# A minibinder for a starfish lipase member H-like protein

Target sequence: MKELKDQLLTTENLNVFIVDWGAGARNLYGQSVQNIRVVGRVIARFMQFLNTQTGANFARMHLIGHSLGAHIAGYAGAFQPGIGRITGLDAAGPNFSGNDPACRLDPTDAIFVDAIHTDAEVLGLGIVQPVGHMDFYPNGGKEQPGCPATVGDVILDPMEVSCSHSRVLQLFTDSLNSSQCQFISYPCRSWDDFVDGKCNDCGLMGCPRMGYWADLSLASGSFYLRTGQGSPFCKV

Starting binder, 78 residues: DDDDDRKMILIIMKNEDPDKIYKLLLSHKLFPDPIDYSFERDGKVITLRLRLKGPNGDDDGFYTEEETEEIIREIDGR

Predicted structure:
Amino acid sequence: MKELKDQLLTTENLNVFIVDWGAGARNLYGQSVQNIRVVGRVIARFMQFLNTQTGANFARMHLIGHSLGAHIAGYAGAFQPGIGRITGLDAAGPNFSGNDPACRLDPTDAIFVDAIHTDAEVLGLGIVQPVGHMDFYPNGGKEQPGCPATVGDVILDPMEVSCSHSRVLQLFTDSLNSSQCQFISYPCRSWDDFVDGKCNDCGLMGCPRMGYWADLSLASGSFYLRTGQGSPFCKV
Amino acid sequence: DDDDDRKMILIIMKNEDPDKIYKLLLSHKLFPDPIDYSFERDGKVITLRLRLKGPNGDDDGFYTEEETEEIIREIDGR
Repeated sequence: MKELKDQLLTTENLNVFIVDWGAGARNLYGQSVQNIRVVGRVIARFMQFLNTQTGANFARMHLIGHSLGAHIAGYAGAFQPGIGRITGLDAAGPNFSGNDPACRLDPTDAIFVDAIHTDAEVLGLGIVQPVGHMDFYPNGGKEQPGCPATVGDVILDPMEVSCSHSRVLQLFTDSLNSSQCQFISYPCRSWDDFVDGKCNDCGLMGCPRMGYWADLSLASGSFYLRTGQGSPFCKV
Repeated sequence: DDDDDRKMILIIMKNEDPDKIYKLLLSHKLFPDPIDYSFERDGKVITLRLRLKGPNGDDDGFYTEEETEEIIREIDGR
């Protein structure tokens, strides 16, 4: 997130607000999950304050959250309708998979919701199901290139370091530089279909870009692509 | 420490004066007293720091459903 913030400031003339909910927070995932709804309401109040005091337009606000932060952003959008965009970066899976959309990030939480899945498997840290208007699955949305393969080991705490779960931050950061990285992605039903070469038609809406510039497209659904194993990750 | 990037949410928007915003944030009380918070500024970046405490002021950092609803009502001013 800190590297992403730095890149945002150099790419565009933006106001960047950081909501740091980790100060005094406990290390246990289950405890953190119970607090996210309060954090979502706090963010909604903050956005409402900006709107009231400065005339800032909710439709021009963009929330970006990683793991539990993706679901917090979802709650904030539910508490304040009309948020322009929410980006979910490998939204947390444990305790959220199969949940009612009101209890997680879902497409109703903003005008545009995009999600990137990088550790989306049953025993992974990322949610498997699509949660946005556009859901991106680089390398199938599972173990990422350049990350160690882990067999038999289960990481049940998204607050712990996982190479694939954290890779999403580097992918999104690289996507900011549109002259170097465009992350062209393809509408597709599954990774298997993509690997089999069945997903090579961009359709009428074109092939969207995964990452910061995904909102240039009006496409919706699930999208697949390959990435490299090192930065810039768009070079395969 | 505060180096865990996984407990950060970014809010981005265009074309607002950060000096004006920061002054407004410091001159108003945004959240009711149970919410422990502060604003910090580093150049063009404004950070809202939240300290989530248990109902007894403990650093266990979680709330029951009933406590959550009470806190939300207090933020709403209800």

The site combined strands and helices. Binder strands 1 and 3 paired with the target strand around Phe17 and Ile18. Binder helix 1 and its following loop lay near target Phe46 and Phe49, while helix 2 faced target Arg37, Arg41 and Arg45. All structures and outcomes here were computed, not measured in an assay.

## Lys7Ala/Met8Leu/Glu16Ile

Set against the starting design, this mutant was indistinguishable in predicted binding. Ala7 lost its hydrogen bonds to target Trp21, and Ile16 met target Thr54. Leu8 took over binder Ile9's contacts with target Val19, Ile43 and Gly69, suggesting that strand 1 had slipped locally by one residue.

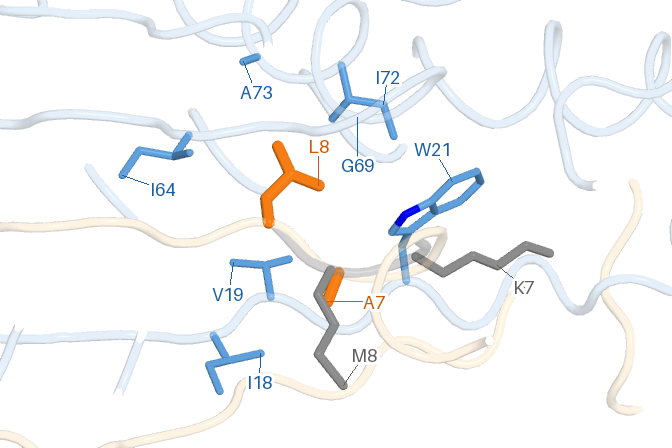
Met8Leu and Lys7Ala near target Val19, Trp21 and Gly69, with old side chains gray, new ones orange and target residues blue. These views use one predicted model apiece and draw its polar contacts as dashes; the text follows the consensus of the predictions, so the two can differ.

## Arg6Lys/Met8Arg/Thr47Ser

This mutant was predicted to perform like the current lead, still the starting design. Lys6, in the opening loop, added contact with target His66, and Arg8 formed a salt bridge with target Asp20. On strand 3, the smaller Ser47 nearly lost target Ile18. Gains and losses may have cancelled.

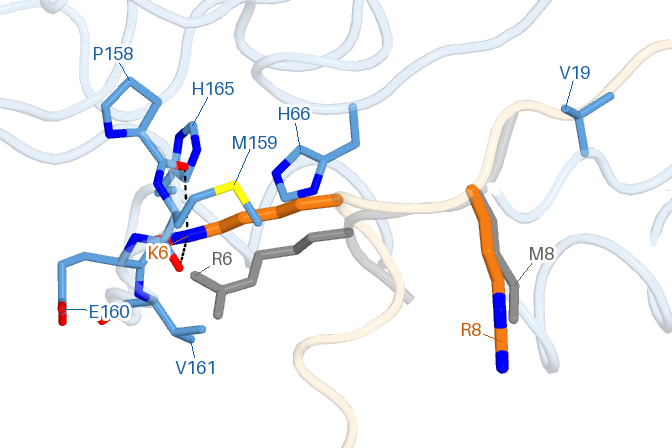
Arg6Lys and Met8Arg with target Val19, His66 and Met159.

## Lys7Ala/Ile11Leu/Leu50Ile

The modelled interaction was unaffected. Ala7 kept a backbone bond to target Trp21 but lost Gly22, Ala25 and Met159. In the strands, Leu11 added target Met47 and Met61, and Ile50 added Val39. Both hydrophobic sites apparently accepted either isomer.

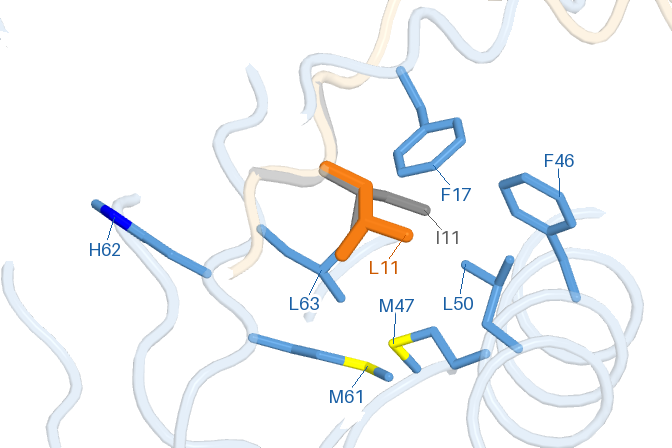
Ile11Leu among target Phe17, Phe46, Met47 and Leu63.

## Ile12Asn/Ile21Thr/Arg51Ile

With these edits, affinity was expected to stay put. Asn12 exchanged packing against target Leu8, Leu14 and Val16 for contact with Met61, and its backbone switched partners from target His62 to Asn15. Thr21 retained target Phe17, and Ile51 settled against Ala23. The contacts did not explain why the lost packing cost so little.

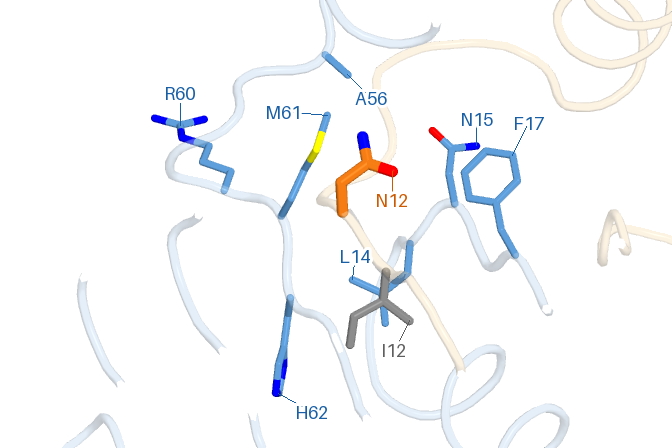
Ile12Asn near target Leu14, Asn15, Met61 and His62.

## Leu10Tyr/Glu16Tyr/Arg78Leu

Grafting on these edits improved the predicted grip, and the mutant became the current lead. On strand 1, Tyr10 kept target Leu4 and Ile18, gave up Met1, and spread across Lys5, Leu8, Val16 and Ile64. Tyr16 added loop packing against target Thr54 and Ala56. Terminal Leu78 rested on target Arg45, where arginine, perhaps repelled, had made no lasting contact. Each edit plausibly buried more surface, but none was tested alone.

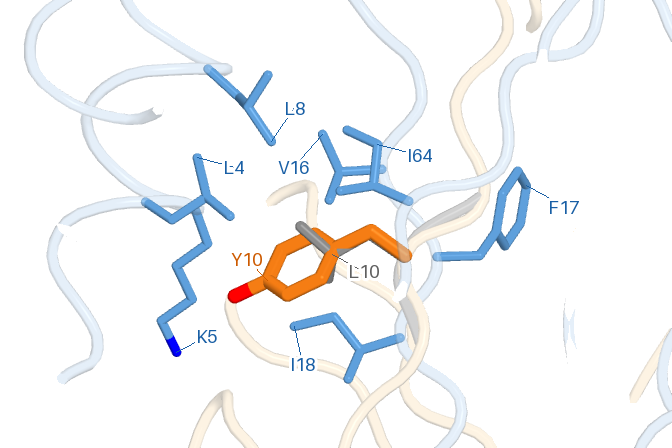
Leu10Tyr among target Leu4, Lys5, Leu8, Val16 and Ile64.

## His28Asn/Leu30Gly/Phe31Tyr

Beside the new lead, this mutant's predicted binding was far inferior. In the loop after helix 1, Asn28 still touched target Phe49, but Gly30 lost both that ring and a backbone bond to target Arg45. Tyr31 hydrogen-bonded to Arg45 while leaving target Val42. Lost hydrophobic cover and glycine's flexibility may both have hurt.

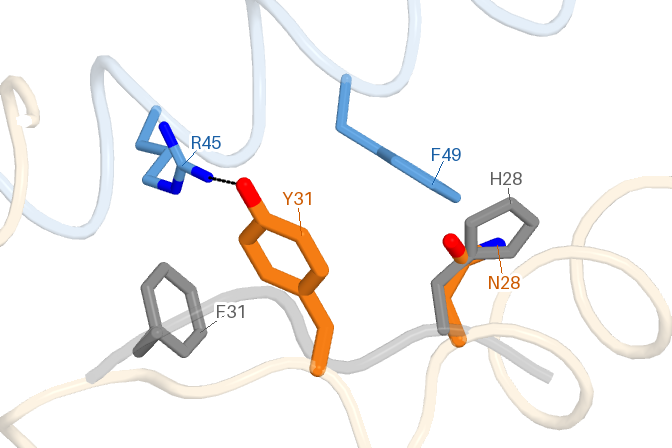
Phe31Tyr and His28Asn beside target Arg45 and Phe49, with the old binder laid onto the new pose.

## Ile35Phe/Ile72Arg/Leu78Ile

This mutant was predicted to underperform the current lead. Phe35, on strand 2, added target Val38, while Ile78 drew away from Arg45. On helix 2, Arg72 lost target Arg37 and Phe79 and placed a positive charge beside Arg41, making repulsion a plausible cause.

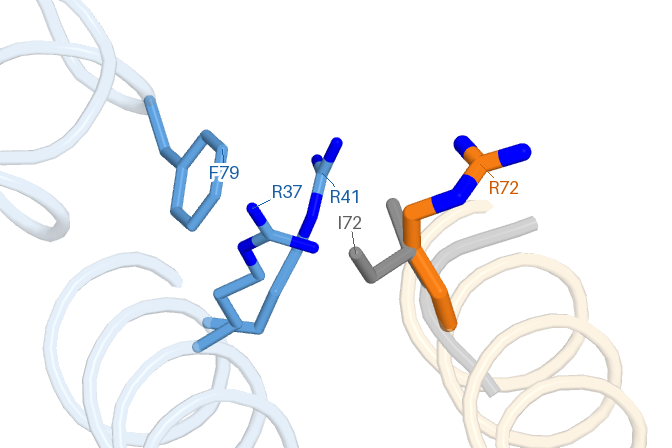
Ile72Arg facing target Arg37, Arg41 and Phe79.

## Tyr16Ile/Gly61Pro/Phe62Asp

The modelled interaction benefited, and this mutant became the current lead. Ile16 preserved packing on target Thr54 and Ala56 and extended it to target Asn15. In the loop before helix 2, Pro61 kept the backbone bond to target Asn35, while Asp62 traded packing on Gln31 and Gln34 for a hydrogen bond to Ser32. A stiffer loop and a polar partner for this polar patch may have helped, though their shares were unresolved.

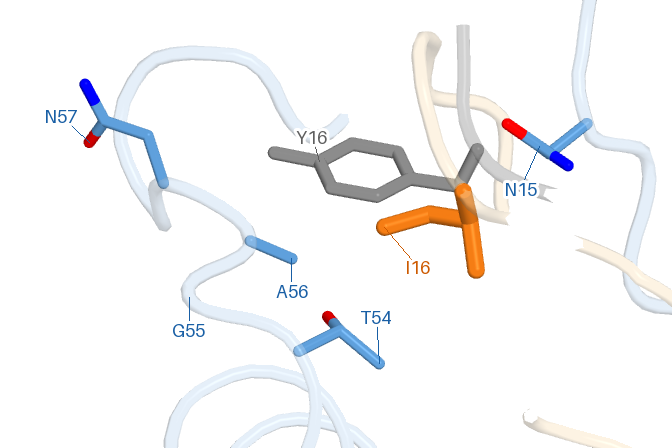
Tyr16Ile beside target Asn15, Thr54 and Ala56.

## Met8Val/Thr68Ser/Glu69Tyr

Affinity was expected to hold steady with these edits. Val8 touched target Ile18 and Asp20, as methionine had. On helix 2, Ser68 lost packing on target Arg37 and Val38 but gained a hydrogen bond to Arg37. Tyr69 replaced a salt bridge to that arginine with packing, so the bridge seemed replaceable.

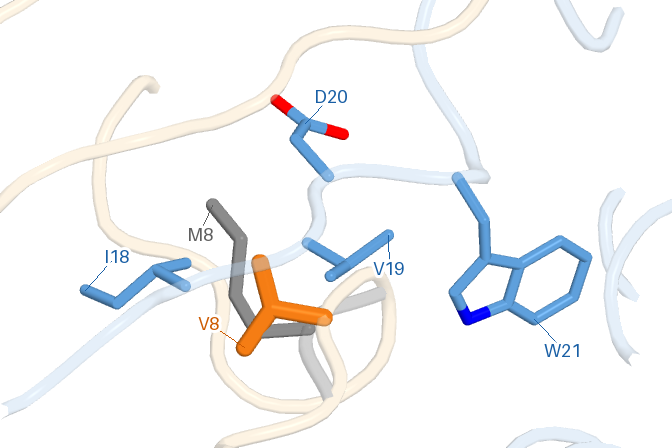
Met8Val beside target Ile18 and Asp20.

## Ile21Met/Ile72Met/Leu78Met

These methionines left the predicted grip unchanged. Met21 kept target Phe17, Leu50 and Thr54. Met72 kept target Arg41 and Phe79 and added Arg37, consistent with an uncharged chain suiting the arginines' hydrocarbon stems. Met78 only grazed target Arg45, suggesting that this contact mattered little.

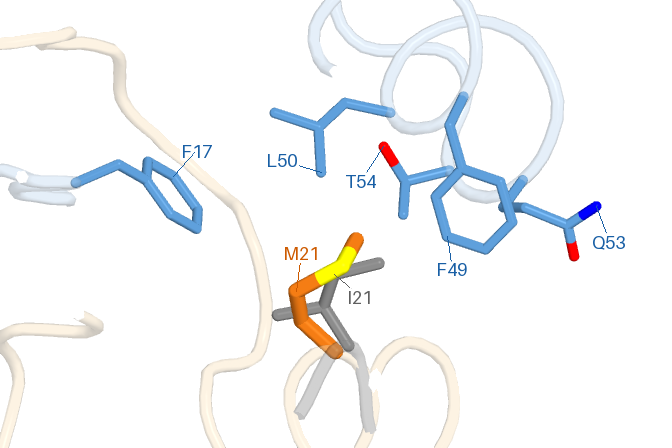
Ile21Met against target Phe17, Leu50 and Thr54.

## Asp3Asn/Leu52Ala/Asp76Pro

Against the current lead, this mutant's computed binding was inferior. Asn3 and Pro76 gave up salt bridges to target Lys5 and Arg41, respectively, although Pro76 gained a backbone bond to Arg41 and contact with Arg45. Ala52, on strand 3, no longer reached target Asn35 and Val39. Any of these losses could have contributed, as could proline straining helix 2.

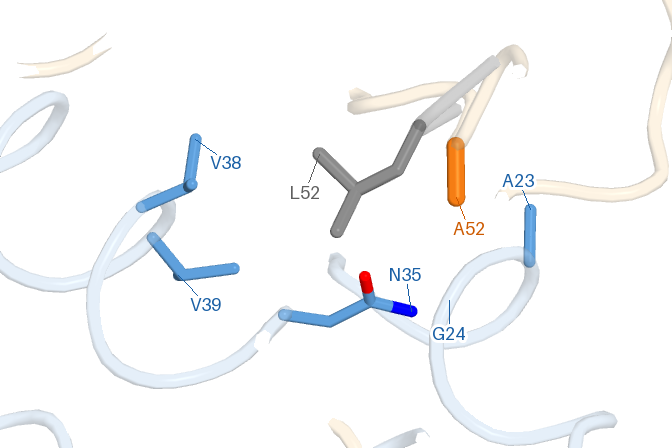
Leu52Ala near target Ala23, Asn35 and Val39.

## Met8Tyr/Asn15Ser/Ile75Gln

This mutant was predicted to fall short of the current lead. Tyr8 kept target Ile18 and Asp20. Binder Ser15 shifted its backbone bond from target Asn15 to Asn13, and neighbouring loop contacts faded. Gln75 still lay against target Arg41 and Arg45, adding backbone bonds. The displaced loop or the greater polarity at 75 may have hurt, but the contacts gave no clear answer.

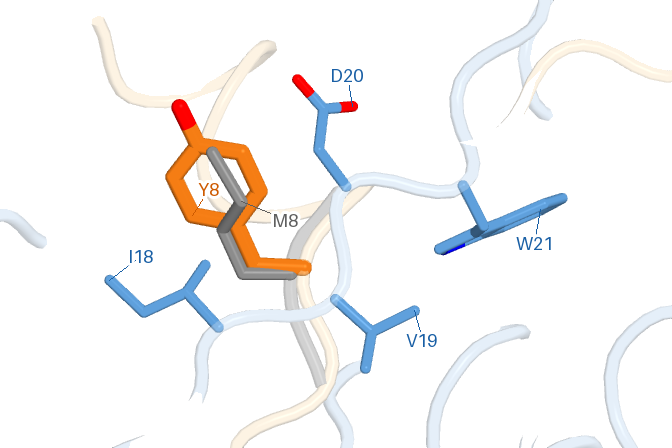
Met8Tyr beside target Ile18 and Asp20.

## Leu30Met/Leu48Ile/Leu78Tyr

The modelled interaction was essentially unaffected. Met30 preserved the packing on target Phe49 and the bond to Arg45 that glycine had lost. Ile48 kept its strand pairing while its side chain moved from target Val19 to Phe46, and Tyr78 stayed on Arg45. Hydrophobic bulk seemed to matter more than exact shape.

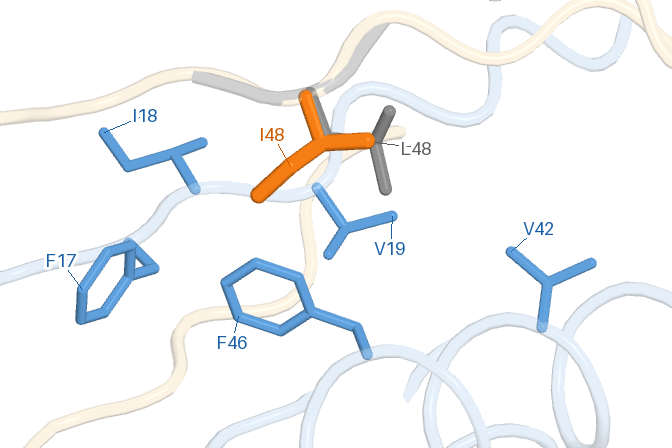
Leu48Ile near target Ile18, Val19 and Phe46.

## Leu24Tyr/Ile72Lys/Asp76Gln

With these edits, affinity was expected to decrease. Tyr24, on helix 1, retained its packing and added a hydrogen bond to target Gln53. Lys72 still touched target Arg41 and Phe79, but Gln76 lost the salt bridge to Arg41. Adding a positive charge and removing a negative one probably made helix 2 a poorer partner for this basic surface.

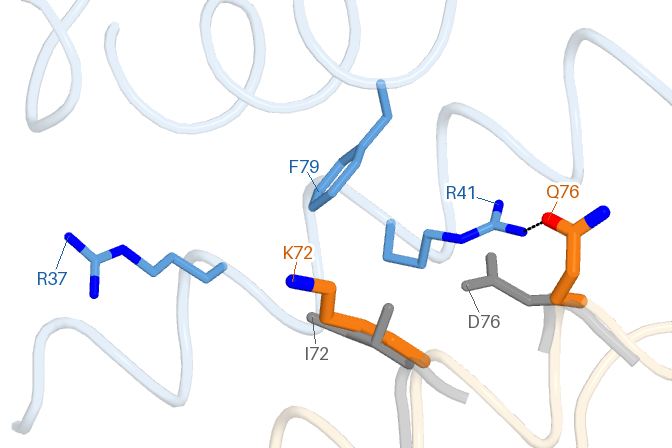
Ile72Lys and Asp76Gln facing target Arg37, Arg41 and Phe79.

## Ile16Ala/Leu25Trp/His28Ile

Grafting on these edits greatly loosened the predicted grip. Ala16 no longer reached target Thr54 and Ala56. Trp25 exchanged target Phe46 for Phe17 while keeping Phe49, which Ile28 also still touched. Lost loop packing and an oversized ring on helix 1 were both plausible causes.

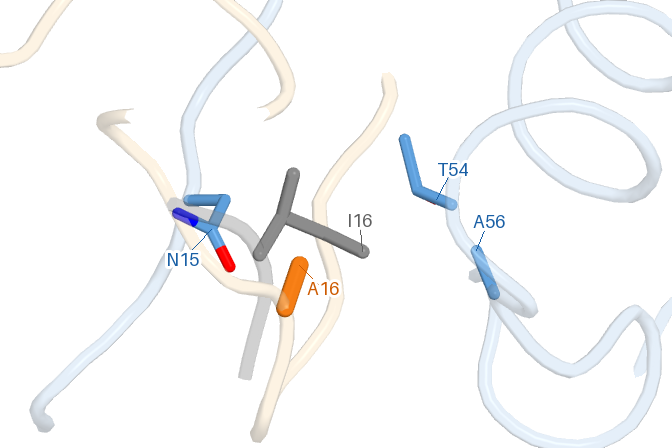
Ile16Ala beside target Asn15, Thr54 and Ala56.

## The final design and what the target wants

The best design carried Leu10Tyr/Glu16Ile/Gly61Pro/Phe62Asp/Arg78Leu and was predicted to bind far better than the start, with a confidently modelled interface.

Final sequence: DDDDDRKMIYIIMKNIDPDKIYKLLLSHKLFPDPIDYSFERDGKVITLRLRLKGPNGDDDPDYTEEETEEIIREIDGL

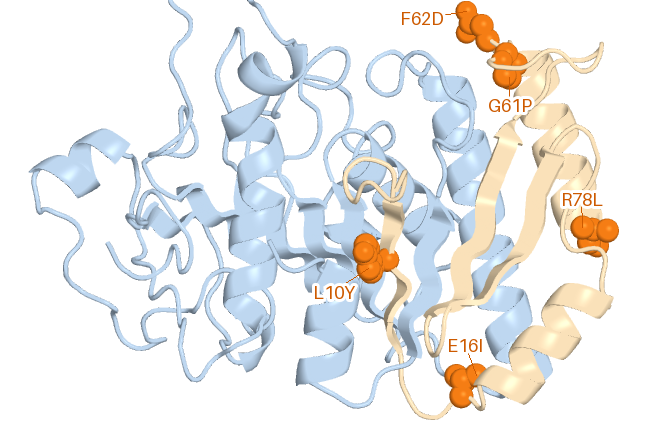
The final complex, with the target pale blue, the binder pale orange and side chains that differ from the start as orange spheres.

Because edits came in groups, each preference is an inference. The predictions favor pairing binder strands 1 and 3 with target Asn15 through Trp21, supported by hydrophobic side chains: tyrosine at binder position 10, and leucine or isoleucine at 11, 48 and 50. They also favor isoleucine at 16, reaching target Thr54 and Ala56. Around target Val42, Phe46 and Phe49, they favor binder Leu25, Phe31 and leucine or methionine at 30.

Along the target's arginines, the predictions favor uncharged, nonpolar residues at binder 72 and 75, with aspartate at 76. Binder Pro61 and Asp62 appear to suit the polar patch at target Ser32 and Asn35, while binder positions 8, 21 and 78 accepted several side chains.

Changes to avoid, judging from the mutants predicted to bind less well, include positive charge at binder 72, loss of the acid at 76, very small residues at 16, 30 or 52, and tryptophan at 25.